The surface covered by the binder lay on a phosphoglycolate phosphatase from Bacillaceae, and combined a helical face of mixed nonpolar and polar side chains with neighbouring loops rich in hydrogen-bonding groups. The binder was a helical miniprotein of 91 residues. All structures and effects on binding described here were predicted by a model, and none was measured.

Target sequence: MKYSTIIFDLDGTLLDTSEGIMVGASYTANKMGGPNLTLAQQKSFIGPSPFYSFIRECGYTESEAREAVEIYRNRYKKKGQFEAKHYDFIQELLVTLKEKEFKTAVATLKRDDLAKEILLNFELLTYFDSINGIDEMDTLSKADIILMCLKDLQQNDLSEVVLIGDSIHDAVGAENVGIDFIAVTYGYGFKSREEVINSTNVFIAENVKDIIKYLDL

Starting binder sequence: MSEPMRRLMELAAELAERKGRLVPQFRDMGLYARKVAQRGSPKSRARALAVIRQAIREYREIFGPSGRGLSEEDRALLEEVVRALEEVEAS

Modelled complex:
């Protein structure tokens, strides 16, 4: 196997975080005095920064979106992070990577502190050598965050690195950095092999066991 | 790449630069499209166009009919990107 370093997306890849995100978005919209979000609107919060999701779905100004994000992230800290679950076999994958001495990291569009908290709560934190999420002001892109992980890991041979993620933004980030991408279809972005066809990738995994087999673990 | 495709990549890059502060993912999508389009295969062209189409959709969803965050200049640039995309697709 040519890879020594595995970088993971969080939401839709490591953890099914949909409940906490959707309920948090709905709670926040009500707290802000707006109309109820439809189920489709709630689902659209999964992946992107909540800052621009509130602008998109609720029509908020930048100032209103900042207020909403604060409400959303406060609820996430207290409740939302516990409204999640593991994907099947994710712990088996991570244990095996650790036993085989892979370097591992998380690159997520979730706020950095919240990402570390949820990984701790779900007993995943100690598997990762580097964890990076977005900054408070939402100025980092996926590619920026991947580069932060590579710097933390002191990884200079990009041919040994693969990103695993569930969306076109992961594929774009990996390509821009110059690392390989494994697309998963069990999360929220890509729903099938057909949806991956227009994204650069080296492999399409329909479940975590497919990842284990591809990496020859 | 064709002249319409080159024009599209230039306009998309300009749009991505203007709004990358608010939505950094647009900057990434613009860079990807240029990088991949330069490879010259039909597959690479399809990937570049798919990403631009996705970026236009997301931009409209964020800054759409309400006009929030869209200056007159930004709206005009988005319309140029859309027209350029239509020209590439028609050719």
């Amino acid at each position: 196997m040519k890879y020594s370093t595995i970088i993971f997306d969080l939401d839709g890849t490591l953890l099914d975080t949909s409940e906490g995100i959707m309920v948090g978005a709905s709670y926040t919209a009500n707290k802000m005095g707006g109309p109820n979000l439809t189920l489709a609107q709630q689902k659209s919060f999964i992946g992107p920064s909540p800052f621009y999701s509130f602008i998109r779905e609720c029509g908020y100004t930048e100032s209103e979106a900042r207020e909403a994000v604060e409400i959303y992230r406060n609820r996430y800290k207290k409740k939302g992070q516990f409204e999640a679950k593991h994907y099947d076999f994710i712990q088996e994958l991570l244990v095996t990577l650790k036993e085989k001495e892979f370097k591992t990291a998380v690159a997520t569009l979730k706020r950095d502190d919240l990402a570390k908290e949820i990984l701790l709560n779900f007993e995943l934190l100690t598997y990762f050598d580097s964890i990076n999420g977005i900054d408070e002001m939402d100025t980092l892109s996926k590619a920026d965050i991947i580069l932060m992980c590579l710097k933390d890991l002191q990884q200079n041979d990009l041919s040994e690195v693969v990103l695993i993620g569930d969306s076109i933004h992961d594929a774009v980030g990996a390509e821009n950095v110059g690392i390989d991408f494994i697309a998963v279809t069990y999360g929220y972005g890509f729903k099938s092999r057909e949806e991956v066809i227009n994204s650069t990738n080296v492999f399409i995994a329909e479940n975590v066991k497919d990842i284990i087999k591809y990496l020859d673990l | 790449m064709s002249e319409p495709m080159r024009r599209l990549m230039e306009l998309a890059a300009e749009l991505a630069e203007r709004k990358g502060r608010l939505v950094p993912q647009f900057r990434d999508m613009g860079l990807y499209a240029r990088k991949v389009a330069q490879r010259g295969s039909p597959k690479s062209r399809a990937r570049a166009l798919a990403v631009i189409r996705q970026a236009i959709r997301e931009y409209r969803e964020i800054f759409g009919p309400s006009g929030r965050g869209l200056s007159e200049e930004d709206r005009a640039l988005l319309e140029e990107v859309v027209r350029a995309l239509e020209e590439v697709e028609a050719s």

Initially, the binder's second helix ran across target residues T139 to D144 and H169 to N176, while its third reached the target's N198 to T200 loop, I168 and Y52. Each design was made by mutating the running best binder, at first the starting sequence, and was compared with it.

The first design, K35R in the second helix, decreased predicted affinity. The lysine had formed a salt bridge with target E175 and a hydrogen bond to its backbone. Arginine kept the charge, but the model could not place the variant reliably, suggesting that charge alone was insufficient in this setting.

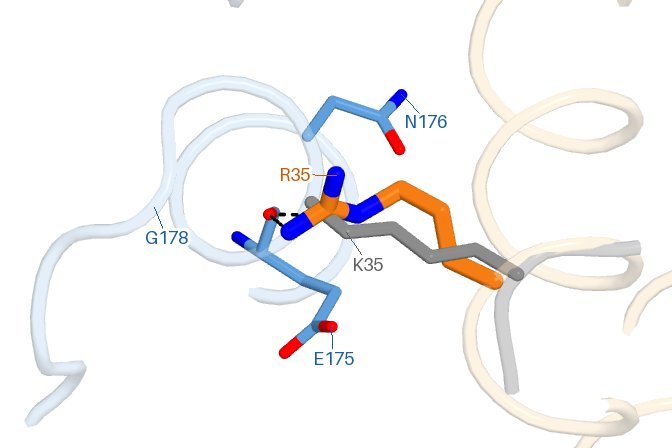
Binder mutation K35R beside target E175, N176 and G178, with the old side chain in gray, the new in orange and target residues in blue. Throughout, dashed lines are the polar contacts of just the one model drawn; the discussion ignores those that don't recur across predictions.

L31V/R47K, spanning the second and third helices, was less likely to bind, by the model. Binder L31 had only grazed target N176, whereas R47 had rested against the target's N198 to T200 loop. Both side chains became shorter, but no dependable binding mode emerged to show which mattered.

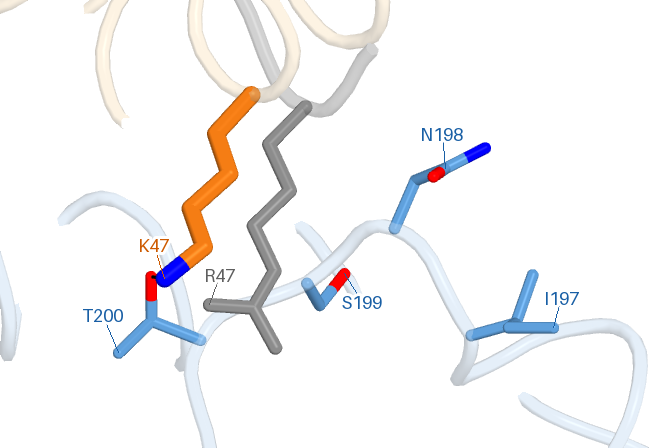
Binder mutation R47K beside target I197 to T200.

With L22R, in the first helix, predicted affinity decreased sharply. The leucine had made only glancing contact with target F51 and E62, and the variant's placement was uncertain, so the contacts did not explain so large a loss.

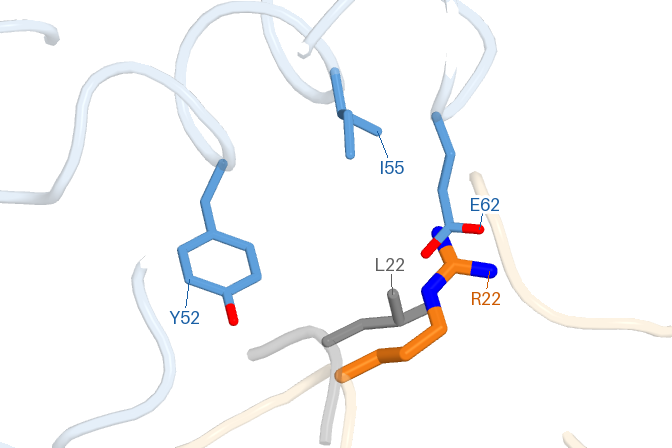
Binder mutation L22R with target Y52, I55 and E62.

L22Y/E58T made binding far less likely, by the model, and gave no trustworthy complex. Binder E58, in the third helix, had hydrogen-bonded to target H169. Threonine may have been too short to reach it, although the bulkier tyrosine could also have been responsible.

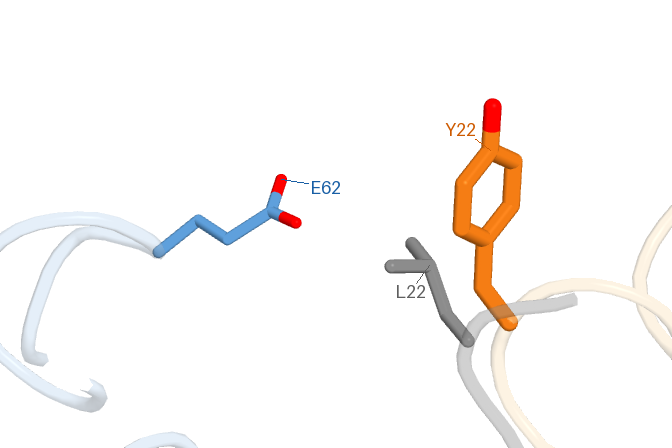
Binder mutation L22Y near target E62.

Y32L/R47T left predicted affinity about unchanged and was not retained. In the second helix, the leucine preserved the tyrosine's packing on target V172 and E175 and its backbone hydrogen bond to N176, but had no hydroxyl for T200. The new threonine touched target V172 and bonded to the backbone at N198 and T200. The binder shifted, gaining hydrogen bonds to the target backbone at T139 and K142 while its K35 lost the salt bridge, so gains and losses may have cancelled.

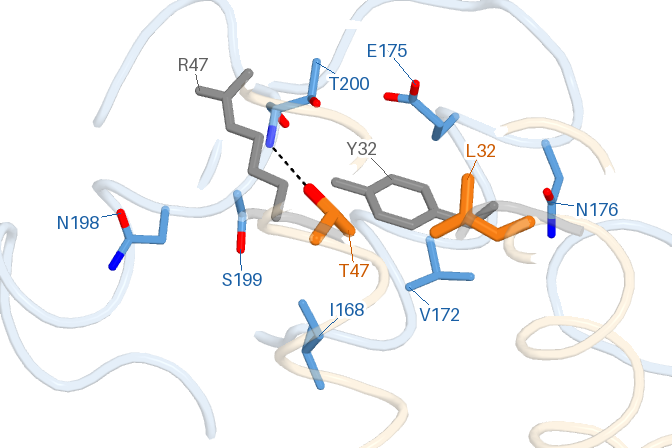
Binder mutations Y32L/R47T among target V172, E175, N176 and N198 to T200.

Predicted affinity decreased with R39E, in the second helix. The arginine had formed a salt bridge with target E175. The variant could not be positioned with confidence, plausibly because an attraction had been replaced by repulsion between carboxylates.

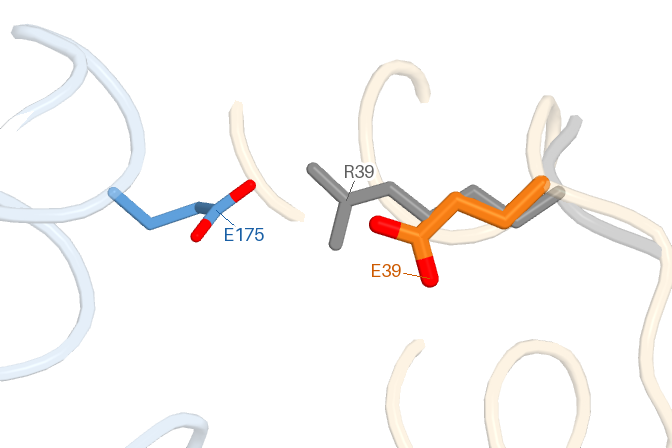
Binder mutation R39E with target E175.

The model found K35Q/R47K much less likely to bind and offered no reliable arrangement for it. Glutamine removed a positive charge facing target E175, and lysine removed the broad guanidinium group beside the target's N198 to T200 loop. Either loss may have contributed.

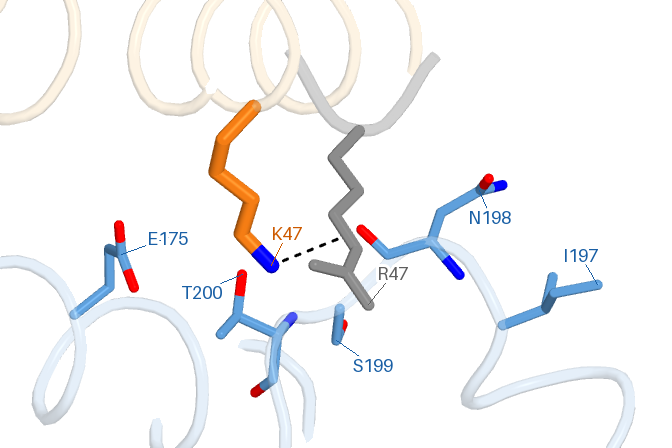
Binder mutation R47K with target E175 and I197 to T200.

A12F/V36Q increased predicted affinity and became the running best. In the second helix, valine had merely packed against target E175, whereas the longer, polar glutamine hydrogen-bonded to both E175 and T200. Binder position 12, in the first helix, had no persistent target contact before or after. Elsewhere, the backbone of binder L22 bonded to target Y52 and binder Q25 reached target L109, while contact with target S199 was lost. The glutamine offered the more direct explanation, but neither mutation was tested alone.

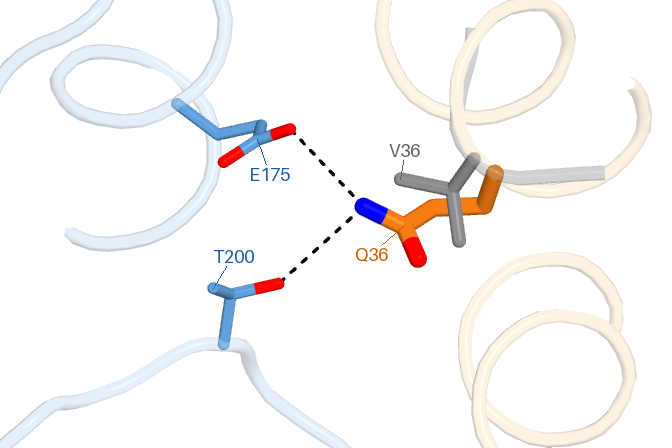
Binder mutation V36Q with target E175 and T200.

Adding L31I/K35R made the design more likely to bind, by the model, and both mutations were carried forward. Isoleucine packed against target N176, as leucine had. The lysine, by now bonded only to the backbone of target E175, gave way to an arginine bonded to that of N176, while binder Y32 and R68 lost hydrogen bonds to target N176 and G59, respectively. Since K35R alone had been unfavourable in the starting design, its effect may have depended on the neighbouring mutations, or the isoleucine may have supplied the gain.

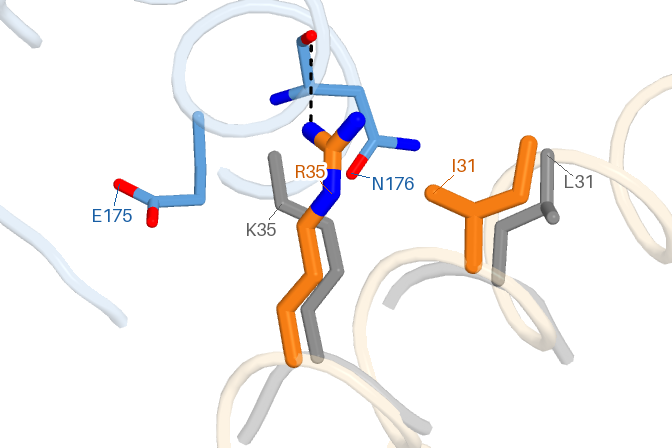
Binder mutations L31I/K35R beside target E175 and N176.

P24S/I62W brought a decrease in predicted affinity. In the second helix, proline had packed along target T139 to S141, and serine replaced part of that packing with hydrogen bonds to the target backbone. In the third, tryptophan lay against target I55 and R56 instead of Y52. Binder R68 gained a salt bridge to target E64, but binder Q25 lost its hold on target K142 and H169, which may have outweighed the new contacts.

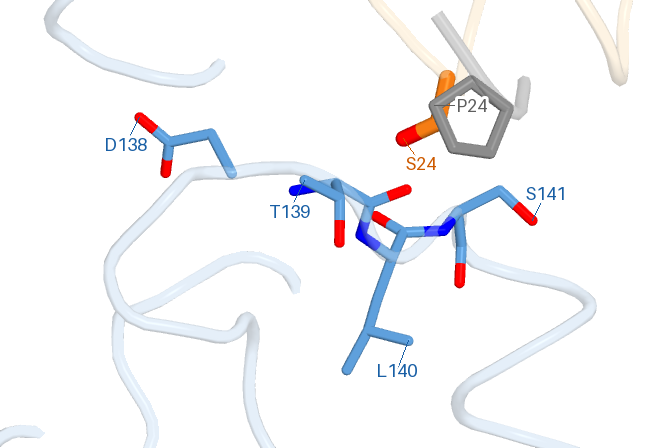
Binder mutation P24S beside target D138 to S141.

Q25L, in the second helix, was far less likely to bind, by the model. The glutamine had fitted against target L109, S141 and H169 and hydrogen-bonded to the backbone of K142. Leucine kept only the H169 contact, and gains at binder Y32 and I62 did not compensate. This site therefore appeared to need a polar amide as well as bulk.

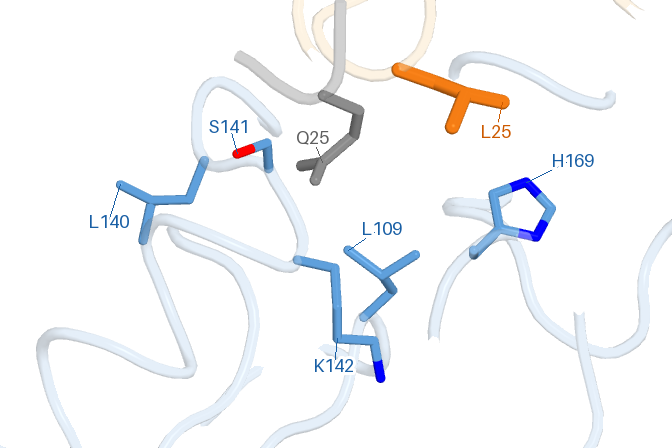
Binder mutation Q25L among target L109, S141, K142 and H169.

A large decrease in predicted affinity followed D28N/Y32H, in the same helix. The aspartate had hydrogen-bonded to target S141 and the backbone of A143, a role well suited to a carboxylate, and the tyrosine had spanned target V172, E175 and T200. Neutralising one and shortening the other may have weakened both sites, but the modelled complex was too uncertain to tell.

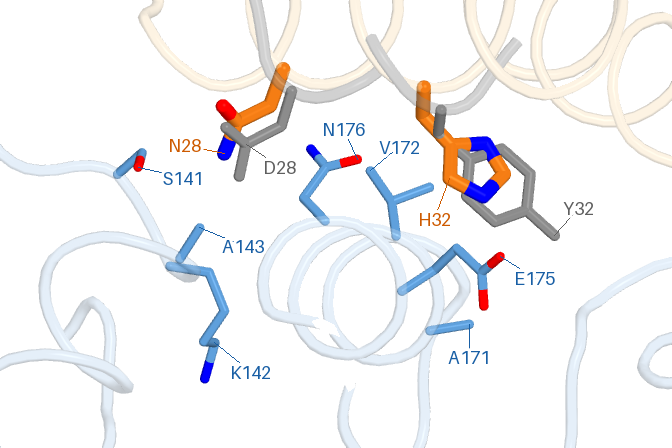
Binder mutations D28N/Y32H with target S141, A143, V172, E175 and N176.

E61R, in the third helix, made binding less likely, by the model. The glutamate had only brushed target P48, Y52 and R56. Arginine lay against R56, bringing like charges together, and binder Q25 lost its bond to target K142. Repulsion was a plausible cause.

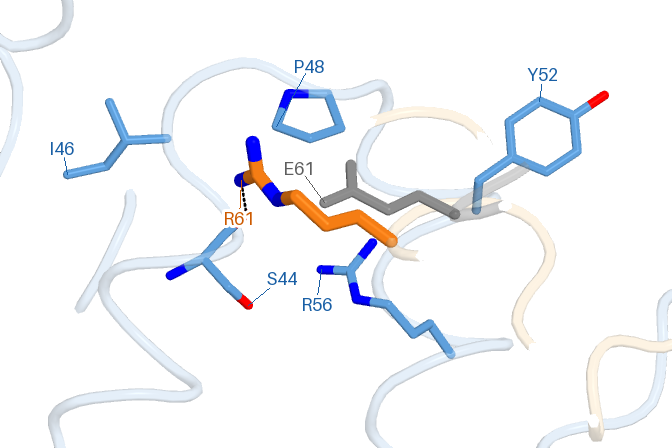
Binder mutation E61R near target P48, Y52 and R56.

L22R, applied this time to the updated sequence, increased predicted affinity and joined the running best. The leucine had no stable target contact here, and the arginine only skimmed target D138. A weak electrostatic attraction was possible, but the contacts did not explain why the same mutation had been so damaging in the starting design.

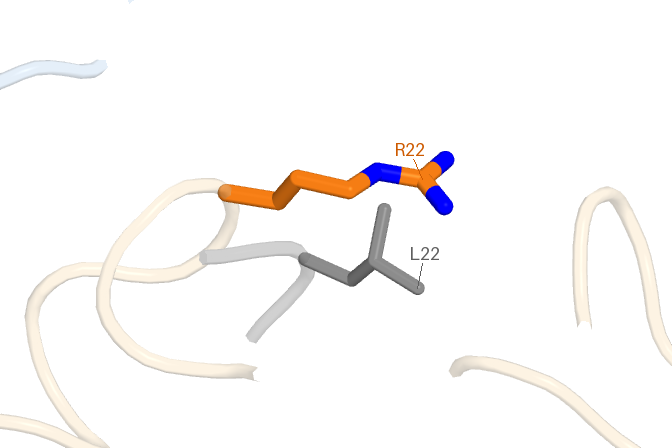
Binder mutation L22R, with no target residue near enough to be drawn.

On its own, R47K decreased predicted affinity. Lysine hydrogen-bonded to target T200 but gave up the arginine's packing on N198 and T200, and binder P65 lost contact with target Y52. Broad contact with the loop seemed to be worth more than the added bond.

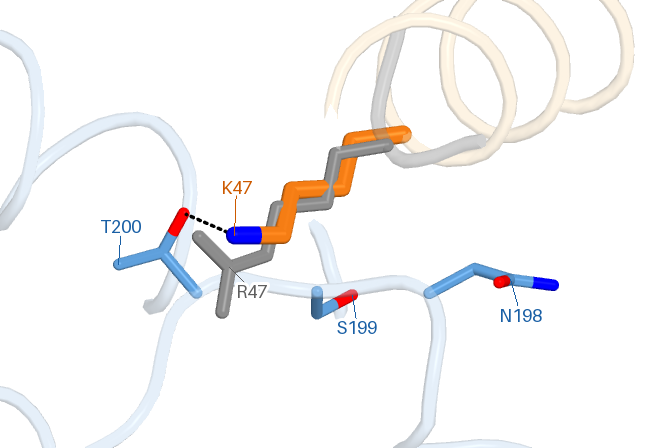
Binder mutation R47K beside target N198, S199 and T200.

By the model, V51W in the third helix was much less likely to bind. The valine had sat against target I168. No credible complex was obtained with tryptophan, probably because its large ring could not fit between the helices of the two proteins.

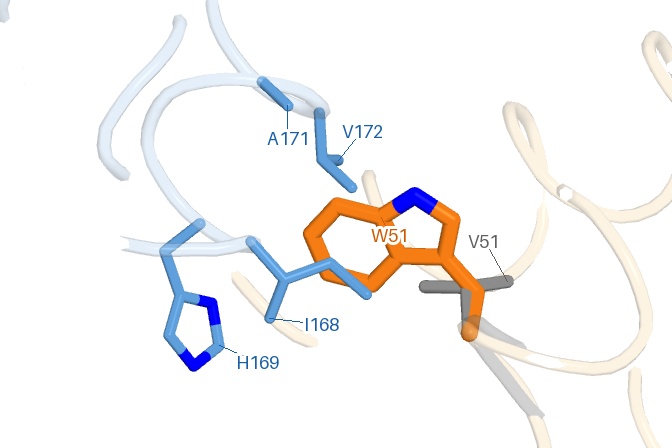
Binder mutation V51W, laid onto the earlier design's pose, with target I168, H169, A171 and V172.

Predicted affinity decreased with Q36H. The glutamine by now touched target E175 and T200 only lightly, whereas histidine packed on and hydrogen-bonded to E175. Binder R47 also gained a bond to target T200, but binder R35 lost its bond to target N176 and binder P65 left target Y52. The ring may have improved its own contacts at the expense of the adjacent arginine.

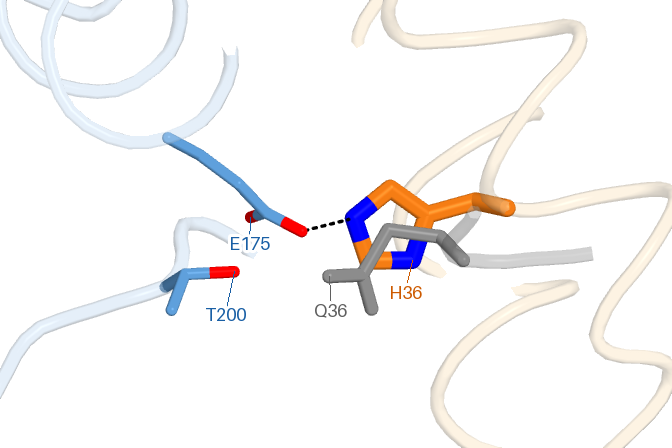
Binder mutation Q36H with target E175 and T200.

Y32I/E58T decreased predicted affinity steeply and left the binder's position unresolved. Isoleucine could not reproduce the tyrosine's hydrogen bonds to target T200, and threonine probably could not reach target H169 as glutamate had. Both designs containing E58T fared very poorly, but neither isolated it.

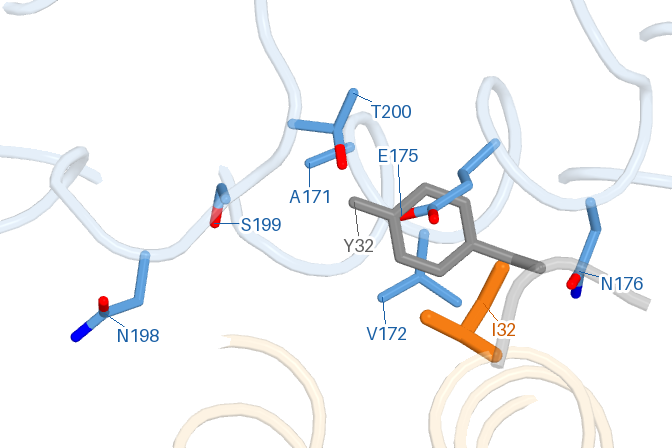
Binder mutation Y32I among target V172, E175, N176 and T200.

The best design overall carried A12F/L22R/L31I/K35R/V36Q. By the model, it was far more likely to bind than the starting design, and its interface was confidently predicted.

Final binder sequence: MSEPMRRLMELFAELAERKGRRVPQFRDMGIYARRQAQRGSPKSRARALAVIRQAIREYREIFGPSGRGLSEEDRALLEEVVRALEEVEAS

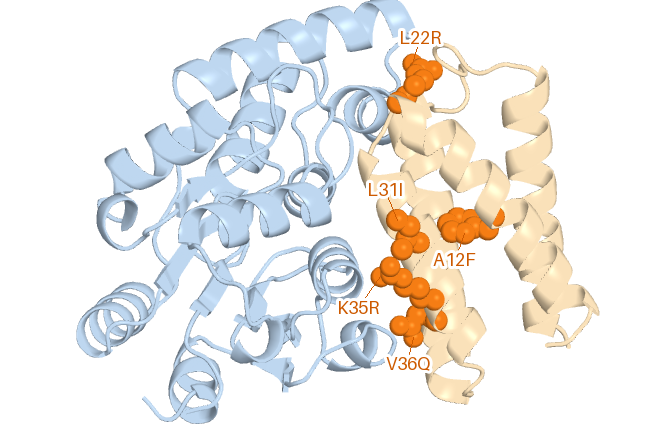
The whole final complex, with the target in pale blue, the binder in pale orange and side chains that differ from the start as orange spheres.

Taken together, the predictions favoured a largely polar second helix that hydrogen-bonded to the target's exposed backbone. The clearest case was the amide of binder Q25 beside target K142. Binder P24, D28 and Y32 also carried the interface, although they were mutated only in pairs, and leucine was tolerated at position 32 alongside R47T. Around target E175 and N176, the favoured binder had arginine at position 39, glutamine rather than histidine at 36, and isoleucine at 31 together with arginine at 35. In the third helix, it had a compact V51 against target I168, arginine rather than lysine at 47, and probably glutamate at 58 for target H169.

The predictions argued against like charges facing target E175 or R56, a large ring at binder position 51 and a nonpolar replacement for binder Q25. They also showed that a new hydrogen bond did not ensure a gain, and that arginine at binder positions 22 and 35 was favoured only with other mutations in place.